# Binding a Toprim domain protein with two helices

This site mixes acidic, basic and nonpolar side chains, so a binder has to cover the greasy patches while giving the neighbouring charges suitable partners. The target is a Toprim domain-containing protein from Candidatus Verstraetearchaeota, and the binder is a 72-residue minibinder.

Target sequence: MKSYRYYLEMVNEIRSIIEEMNYNLSMVIVEGRNDEKVLRDFGLKIPVYRFRETGLPNFIFIEEITKKFKGKHITILLDFDEKGIEMANYLSRELESKGVKIDYHFRNTLGKLMIKEGIRHIEEISAIKRKAEI

Starting binder: MSEAERRLEEVRERERTRKARFQFQLQKYIERAQNGEASDEAFDEIMDLGFQYEEKSAEDEAEIAELERLLQ

Every structure and change in binding described here is computed, not measured. Each round makes replacements in the incumbent, the best binder so far, and is judged against it.

## Along the two binder helices

Round 1. Binder Ala58, on helix 2, has no steady target contact. Is A58E a predicted improvement over the incumbent?

Result: No, it is a large step backward, and no reliable binding arrangement emerges. Alanine has no steady contact to lose, so the contacts do not explain this.

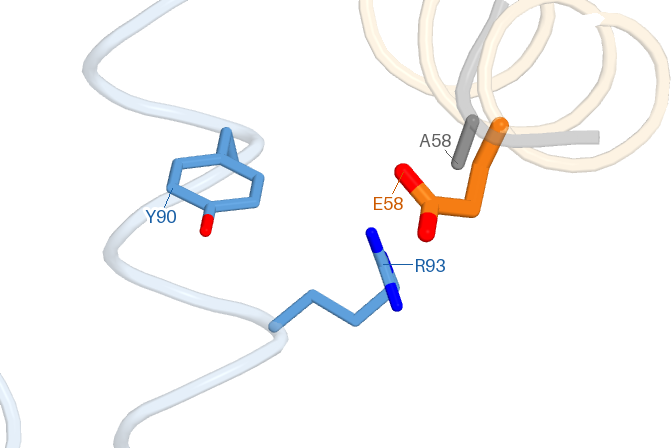
A58E near target Tyr90 and Arg93, with the old side chain gray, the new one orange and target residues blue, as in all close-ups. Throughout, dashed lines are the polar contacts of just the one model drawn; the discussion ignores those that don't recur across predictions.

Round 2. Binder Leu26, on helix 1, rests against target Asp81 and Ile85. What does L26A do to predicted binding?

Result: It impairs it severely, leaving the binder's placement uncertain. Alanine is probably too short to cover the nonpolar side chain of Ile85.

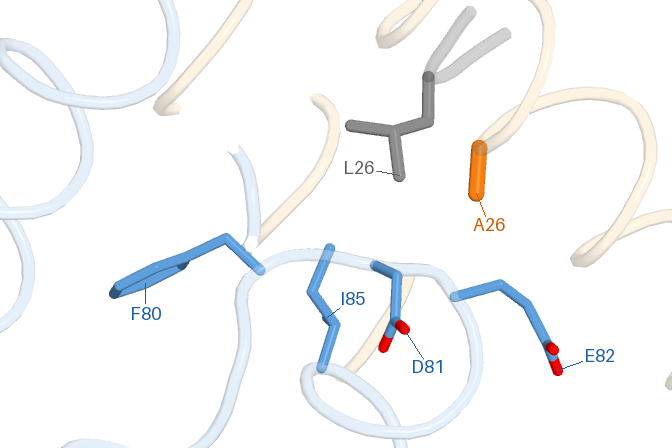
L26A beside target Phe80, Asp81, Glu82 and Ile85.

Round 3. On binder helix 2, Phe43 lies against target Asn108, Gly111, Lys112 and Ile115. Binder Glu54 contacts target Asn89 and Tyr90 and forms a salt bridge with Arg93. What is the expected outcome of F43Q with E54R?

Result: Binding is likely much impaired, with no dependable model of the complex. Glutamine gives up a broad aromatic surface, and arginine brings like charge toward Arg93. Either could be responsible.

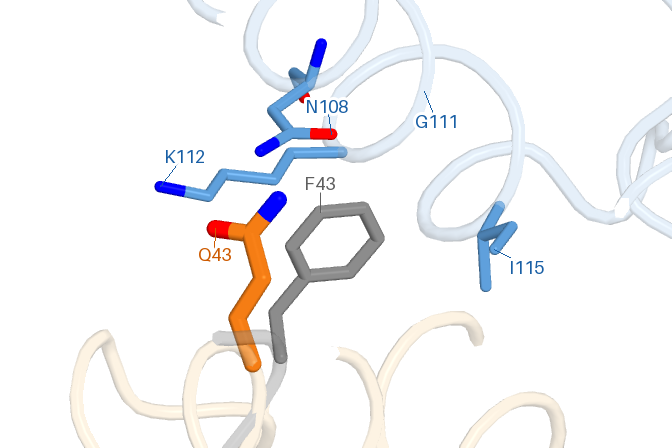
F43Q, laid onto the earlier design's pose, with target Asn108, Gly111, Lys112 and Ile115.

Round 4. Binder Asp40, early in helix 2, sits against target Lys112. Would dropping D40L from the panel mean missing a better binder?

Result: No, predicted binding declines sharply, and the binder finds no convincing position. An acid may suit the neighbouring lysine better than a hydrocarbon does. Aspartate also tends to stabilize the start of a helix.

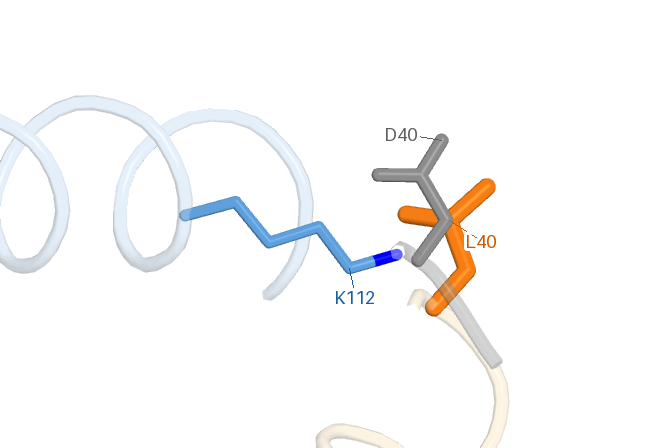
D40L beside target Lys112.

## The Arg120 loop and the central contacts

Round 5. On binder helix 1, Gln27 grazes target Arg120 and Ile30 rests against it. Any predicted binding penalty from Q27D with I30Y?

Result: None; the pair is a bonus and is carried forward. Asp27 forms a salt bridge with Arg120. Tyr30 contacts target Ile115 and Arg120 and hydrogen-bonds to the backbone of Phe80, while binder Ala33 also reaches Ile115. Charge pairing and fuller packing plausibly help, but their shares cannot be separated.

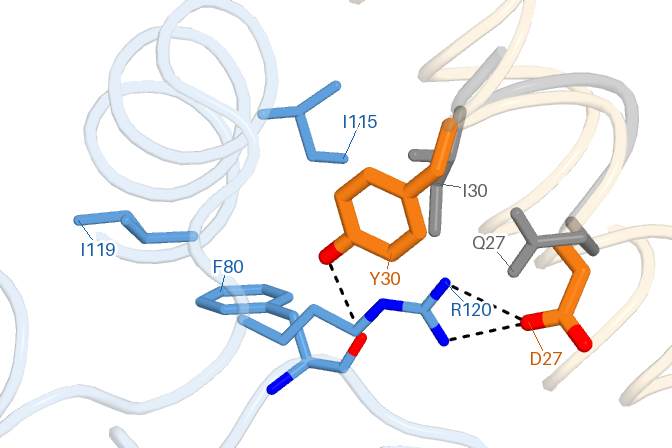
I30Y and Q27D with target Phe80, Ile115, Ile119 and Arg120.

Round 6. On binder helix 2, the backbone of Gly50 hydrogen-bonds to target Asn89, which Phe51 also contacts. Is G50A with F51Y a predicted improvement?

Result: No, it is a step backward. Ala50 only brushes target Ile85 and Asn89, and Tyr51 only brushes Asn89 and Glu96. The hydrogen bond disappears, as does binder Phe43's contact with Ile115. The added bulk may hold the helix away from the target.

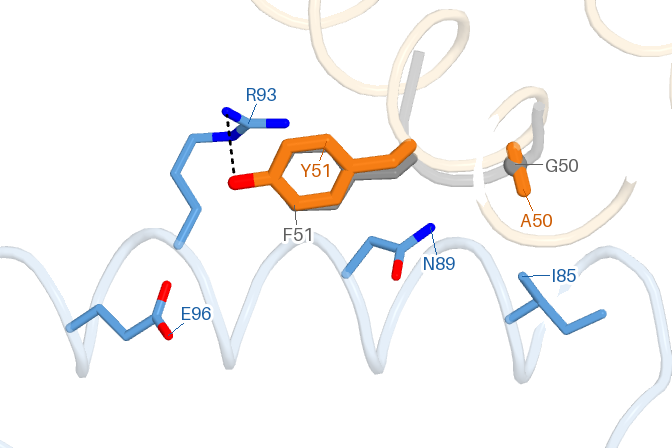
F51Y and G50A near target Ile85, Asn89, Arg93 and Glu96.

Round 7. Binder Tyr29, on helix 1, leans on target Ile115, and binder Asp40 on Lys112. What does Y29W with D40W do to predicted binding?

Result: It impairs it greatly, and no trustworthy complex forms. Two large rings may crowd this edge, although round 4 suggests that losing Asp40 could be enough.

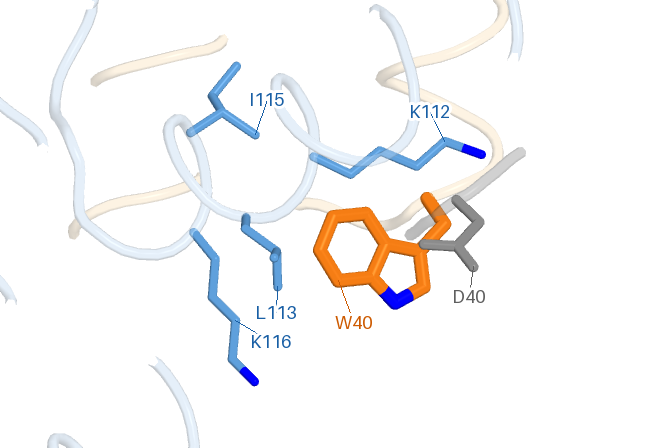
D40W near target Lys112, Leu113, Ile115 and Lys116.

Round 8. Binder Phe22, on helix 1, covers target Glu82 and Ile85. Binder Tyr30 meets Phe80, Ile115 and Arg120, Asp40 meets Lys112, and Gly50 bonds to Asn89. What is the expected outcome of F22M, Y30D, D40N and G50P together?

Result: Binding is likely far weaker, with the binder's position unresolved. Two aromatic rings and the acid at 40 are gone, and proline tends to disrupt helices. No single cause can be picked out.

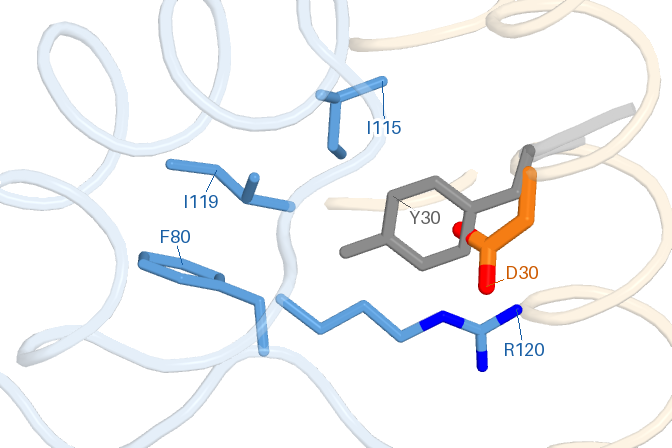
Y30D, laid onto the earlier design's pose, with target Phe80, Ile115, Ile119 and Arg120.

Round 9. Binder Leu26 still lies against target Asp81 and Ile85. Would leaving out L26T mean missing a better binder?

Result: No, predicted binding declines. Thr26 makes only glancing contact with target Glu82 and Arg120, and binder Lys19 loses its salt bridge to Glu86. Like alanine, threonine seems to lack the nonpolar reach to cover Ile85.

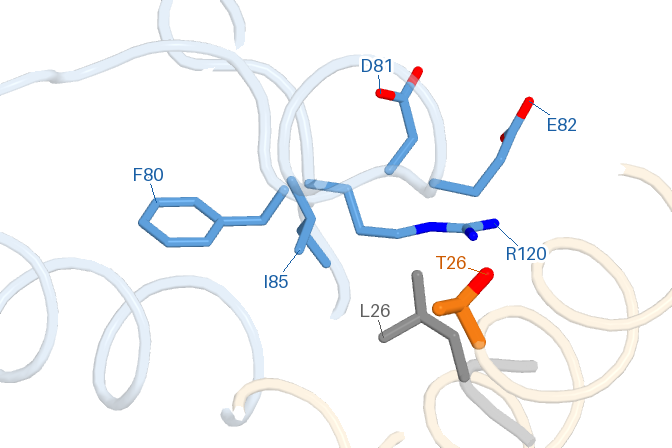
L26T near target Phe80, Asp81, Glu82, Ile85 and Arg120.

## The charged borders

Round 10. Binder Asp40 contacts target Lys112, while binder Ala58 now skims Arg93. Any predicted penalty from D40Y with A58R?

Result: Yes, a penalty, and the binder docks differently. Tyr40 hydrogen-bonds to target Thr75 and the backbones of Ile76 and Asp103, and nestles among residues including Asn89, Ile102, Tyr104 and Arg107. Arg58 just reaches target Gly118. The tyrosine's new contacts apparently fail to make up for the original arrangement.

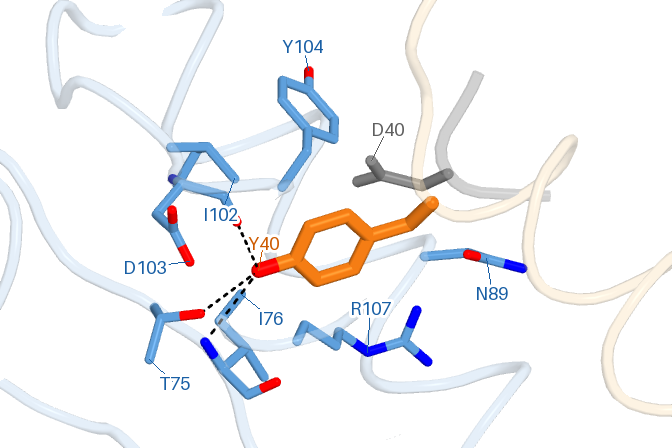
D40Y, with the old binder laid onto the new pose, among target Thr75, Ile76, Asn89, Ile102, Asp103, Tyr104 and Arg107.

Round 11. Binder Asp27 pairs with target Arg120, and Tyr30 meets Phe80, Ile115 and Arg120. Tyr53 and Ile64, on binder helix 2, have no steady contacts. Is the combination D27Q, Y30I, Y53K and I64E a predicted improvement?

Result: No, it is a large step backward. The Arg120 salt bridge and Phe80 hydrogen bond vanish, though Ile30 still contacts Ile115 and Arg120. Lys53 forms salt bridges with target Glu82 and Glu86, but binder Lys19 loses its own to Glu86, and binder Met47 leaves Phe80. Glu64 makes no steady contact. Undoing round 5 probably accounts for part of the loss.

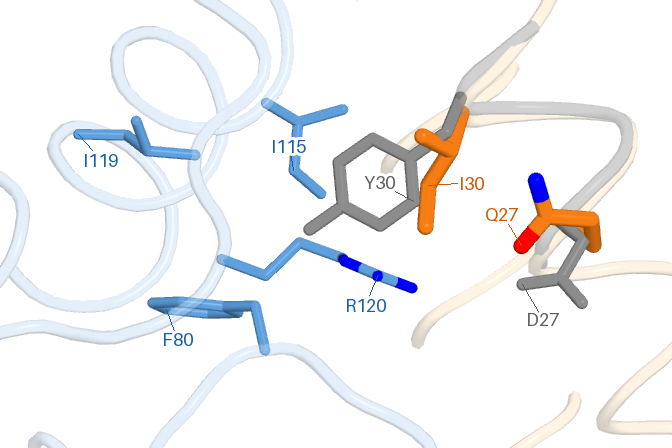
Y30I and D27Q with target Phe80, Ile115, Ile119 and Arg120.

Round 12. Binder Asp40 again starts against target Lys112. What does D40Y alone do to predicted binding?

Result: It impairs it. The binder again docks differently, and Tyr40 makes the same contacts as in round 10. Tyrosine is therefore enough to cause the move, and many contacts at one residue need not make a better interface.

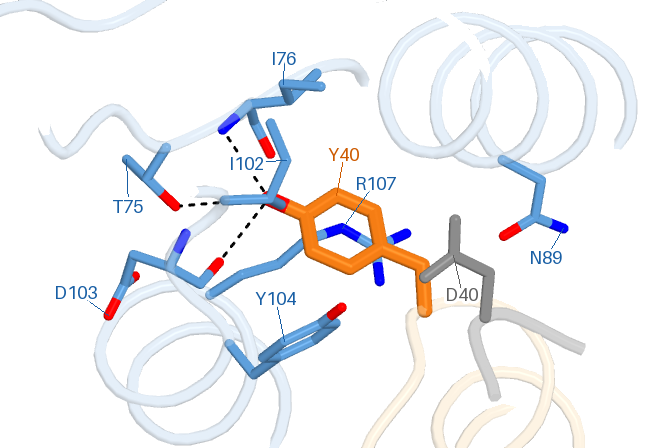
D40Y alone, with the old binder laid onto the new pose, among target Thr75, Ile76, Asn89, Ile102, Asp103, Tyr104 and Arg107.

Round 13. Binder Glu54 contacts target Asn89 and Tyr90 and pairs with Arg93. What is the expected outcome of E54S?

Result: Binding is likely improved, and this variant becomes the incumbent. Ser54 stays against Asn89 and hydrogen-bonds to Arg93, although binder Phe43 and Phe51 lose their packing on Ile115 and Asn89, respectively. The contacts alone do not explain the gain. Perhaps a small neutral side chain sits more comfortably near the target's acidic Glu86.

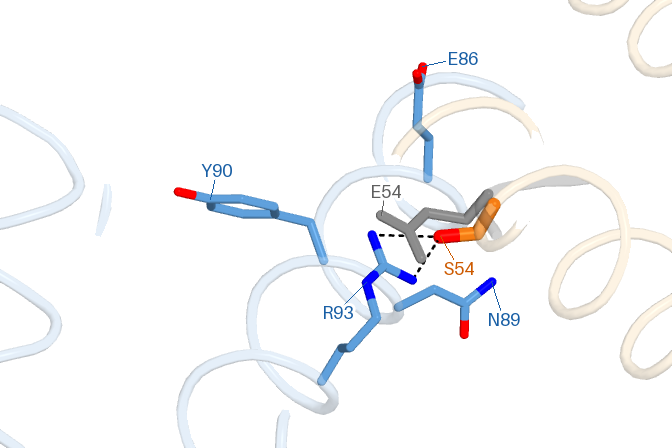
E54S with target Glu86, Asn89, Tyr90 and Arg93.

Round 14. Binder Asp44, on helix 2, forms a salt bridge with target Lys112. Would dropping D44W mean missing a better binder?

Result: No, predicted binding falls steeply. Trp44 merely grazes target Asn108, and binder Phe43 trades contact with Phe80 for Ile115. The likely cost is the lost charge pair, for which the large ring offers little in return.

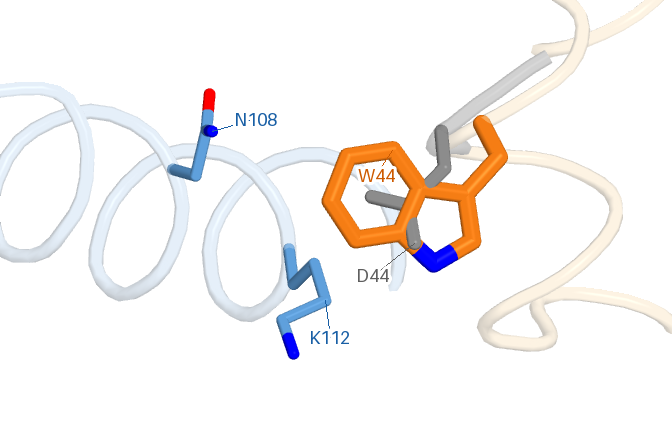
D44W near target Asn108 and Lys112.

## Phe80, Glu86 and the Gly118 loop

Round 15. On binder helix 2, Met47 lies against target Phe80 and Ile85, while Phe51 only brushes Asn89. Any predicted penalty from M47A with F51Q?

Result: None, and no bonus either, so the incumbent stays. Ala47 has no steady contact, and Gln51 still brushes Asn89. Binder Tyr30 gains target Gly118 and Ile119, while Tyr29 leaves Ile115 and Lys19 shifts from Glu86 to Glu82. Either Met47 contributes little or other changes offset its loss.

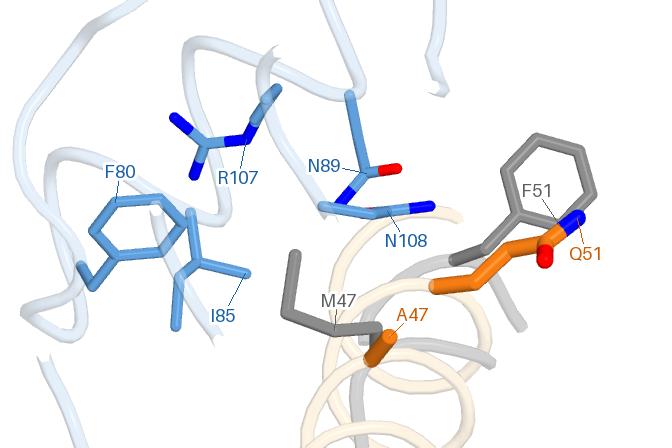
M47A and F51Q near target Phe80, Ile85, Asn89, Arg107 and Asn108.

Round 16. On binder helix 1, Gln34 skims target Gly118 and Asn35 has no steady contact. On helix 2, Phe51 and Ser57 lightly touch target Asn89 and Glu86, respectively. Is the combination Q34K, N35R, F51Q and S57N a predicted improvement?

Result: Yes, and all four are carried forward. Lys34 settles against Gly118, and Asn57 contacts and hydrogen-bonds to Glu86. Arg35 has no steady contact, and Gln51 only brushes Asn89. Binder Tyr30 gains Gly118 and Ala38 gains Ile115, while Tyr29 and Lys19 shift as in round 15. Closer contact at both ends may explain the gain, but no replacement is isolated.

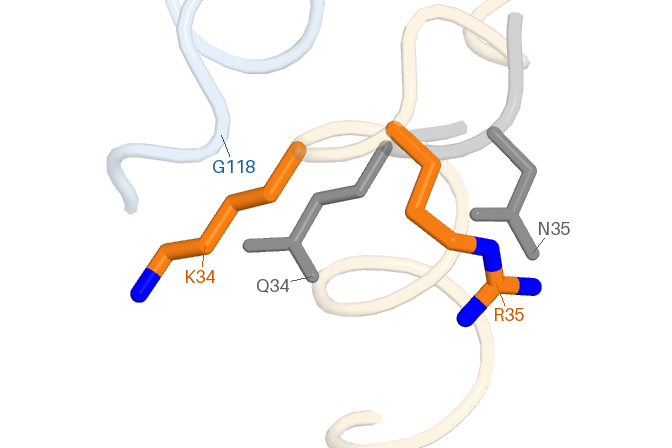
Q34K and N35R near target Gly118.

Round 17. Binder Tyr30 now spans target Ile115, Gly118, Ile119 and Arg120, and binder Lys34 rests on Gly118. What does Y30L with K34T do to predicted binding?

Result: It impairs it greatly. Leu30 keeps only Ile115 and Arg120, and Thr34 has no steady contact. Binder Ala38 leaves Ile115, though Tyr29 returns to it and Gly50 again bonds to Asn89. The shorter side chains probably leave the target's loop poorly covered, with the blame undivided between them.

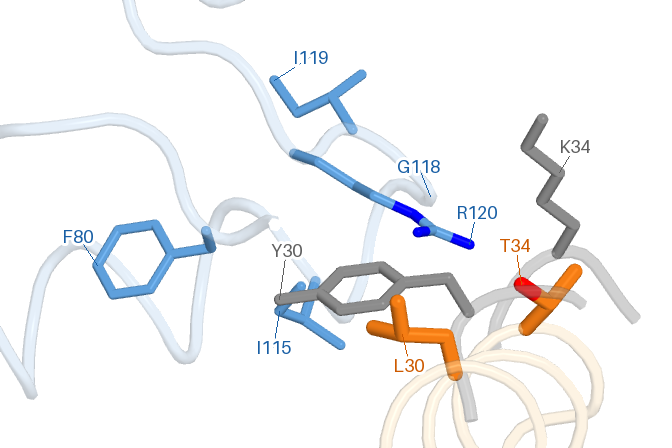
Y30L and K34T with target Phe80, Ile115, Gly118, Ile119 and Arg120.

## What this target wants

The best design comes from round 16 and carries Q27D, I30Y, Q34K, N35R, F51Q, E54S and S57N. It is predicted to bind far better than the start, with a confidently modelled interface.

Final binder: MSEAERRLEEVRERERTRKARFQFQLDKYYERAKRGEASDEAFDEIMDLGQQYSEKNAEDEAEIAELERLLQ

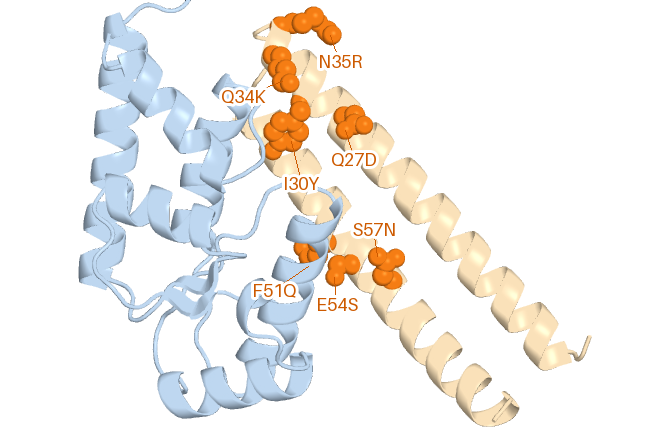
The final complex, with the target pale blue, the binder pale orange and side chains that differ from the start as orange spheres.

The predictions favor a nonpolar centre with well-matched polar borders. Binder Leu26 covers target Ile85, alongside Phe22, while Phe43 spans target Phe80 and the helix bearing Lys112 and Ile115. Only leucine's importance is tested by single replacements. Positions 47 and 51 appear more forgiving.

At the target's Gly118 to Arg120 loop, the favored combination is an acid at binder position 27, tyrosine at 30 and a long side chain at 34. Beside target Lys112, the predictions favor aspartate at both 40 and 44. At the other end they favor neutral hydrogen-bonding groups: binder Ser54 for target Arg93, Asn57 for Glu86 and, in the final model, Tyr53 for Glu82.

They disfavor shortening Leu26, putting hydrophobic or aromatic side chains at 40, tryptophan at 44 and glutamate at 58. Variants that replace Tyr30, Phe43 or Gly50 also fare worse, though always in company with other replacements.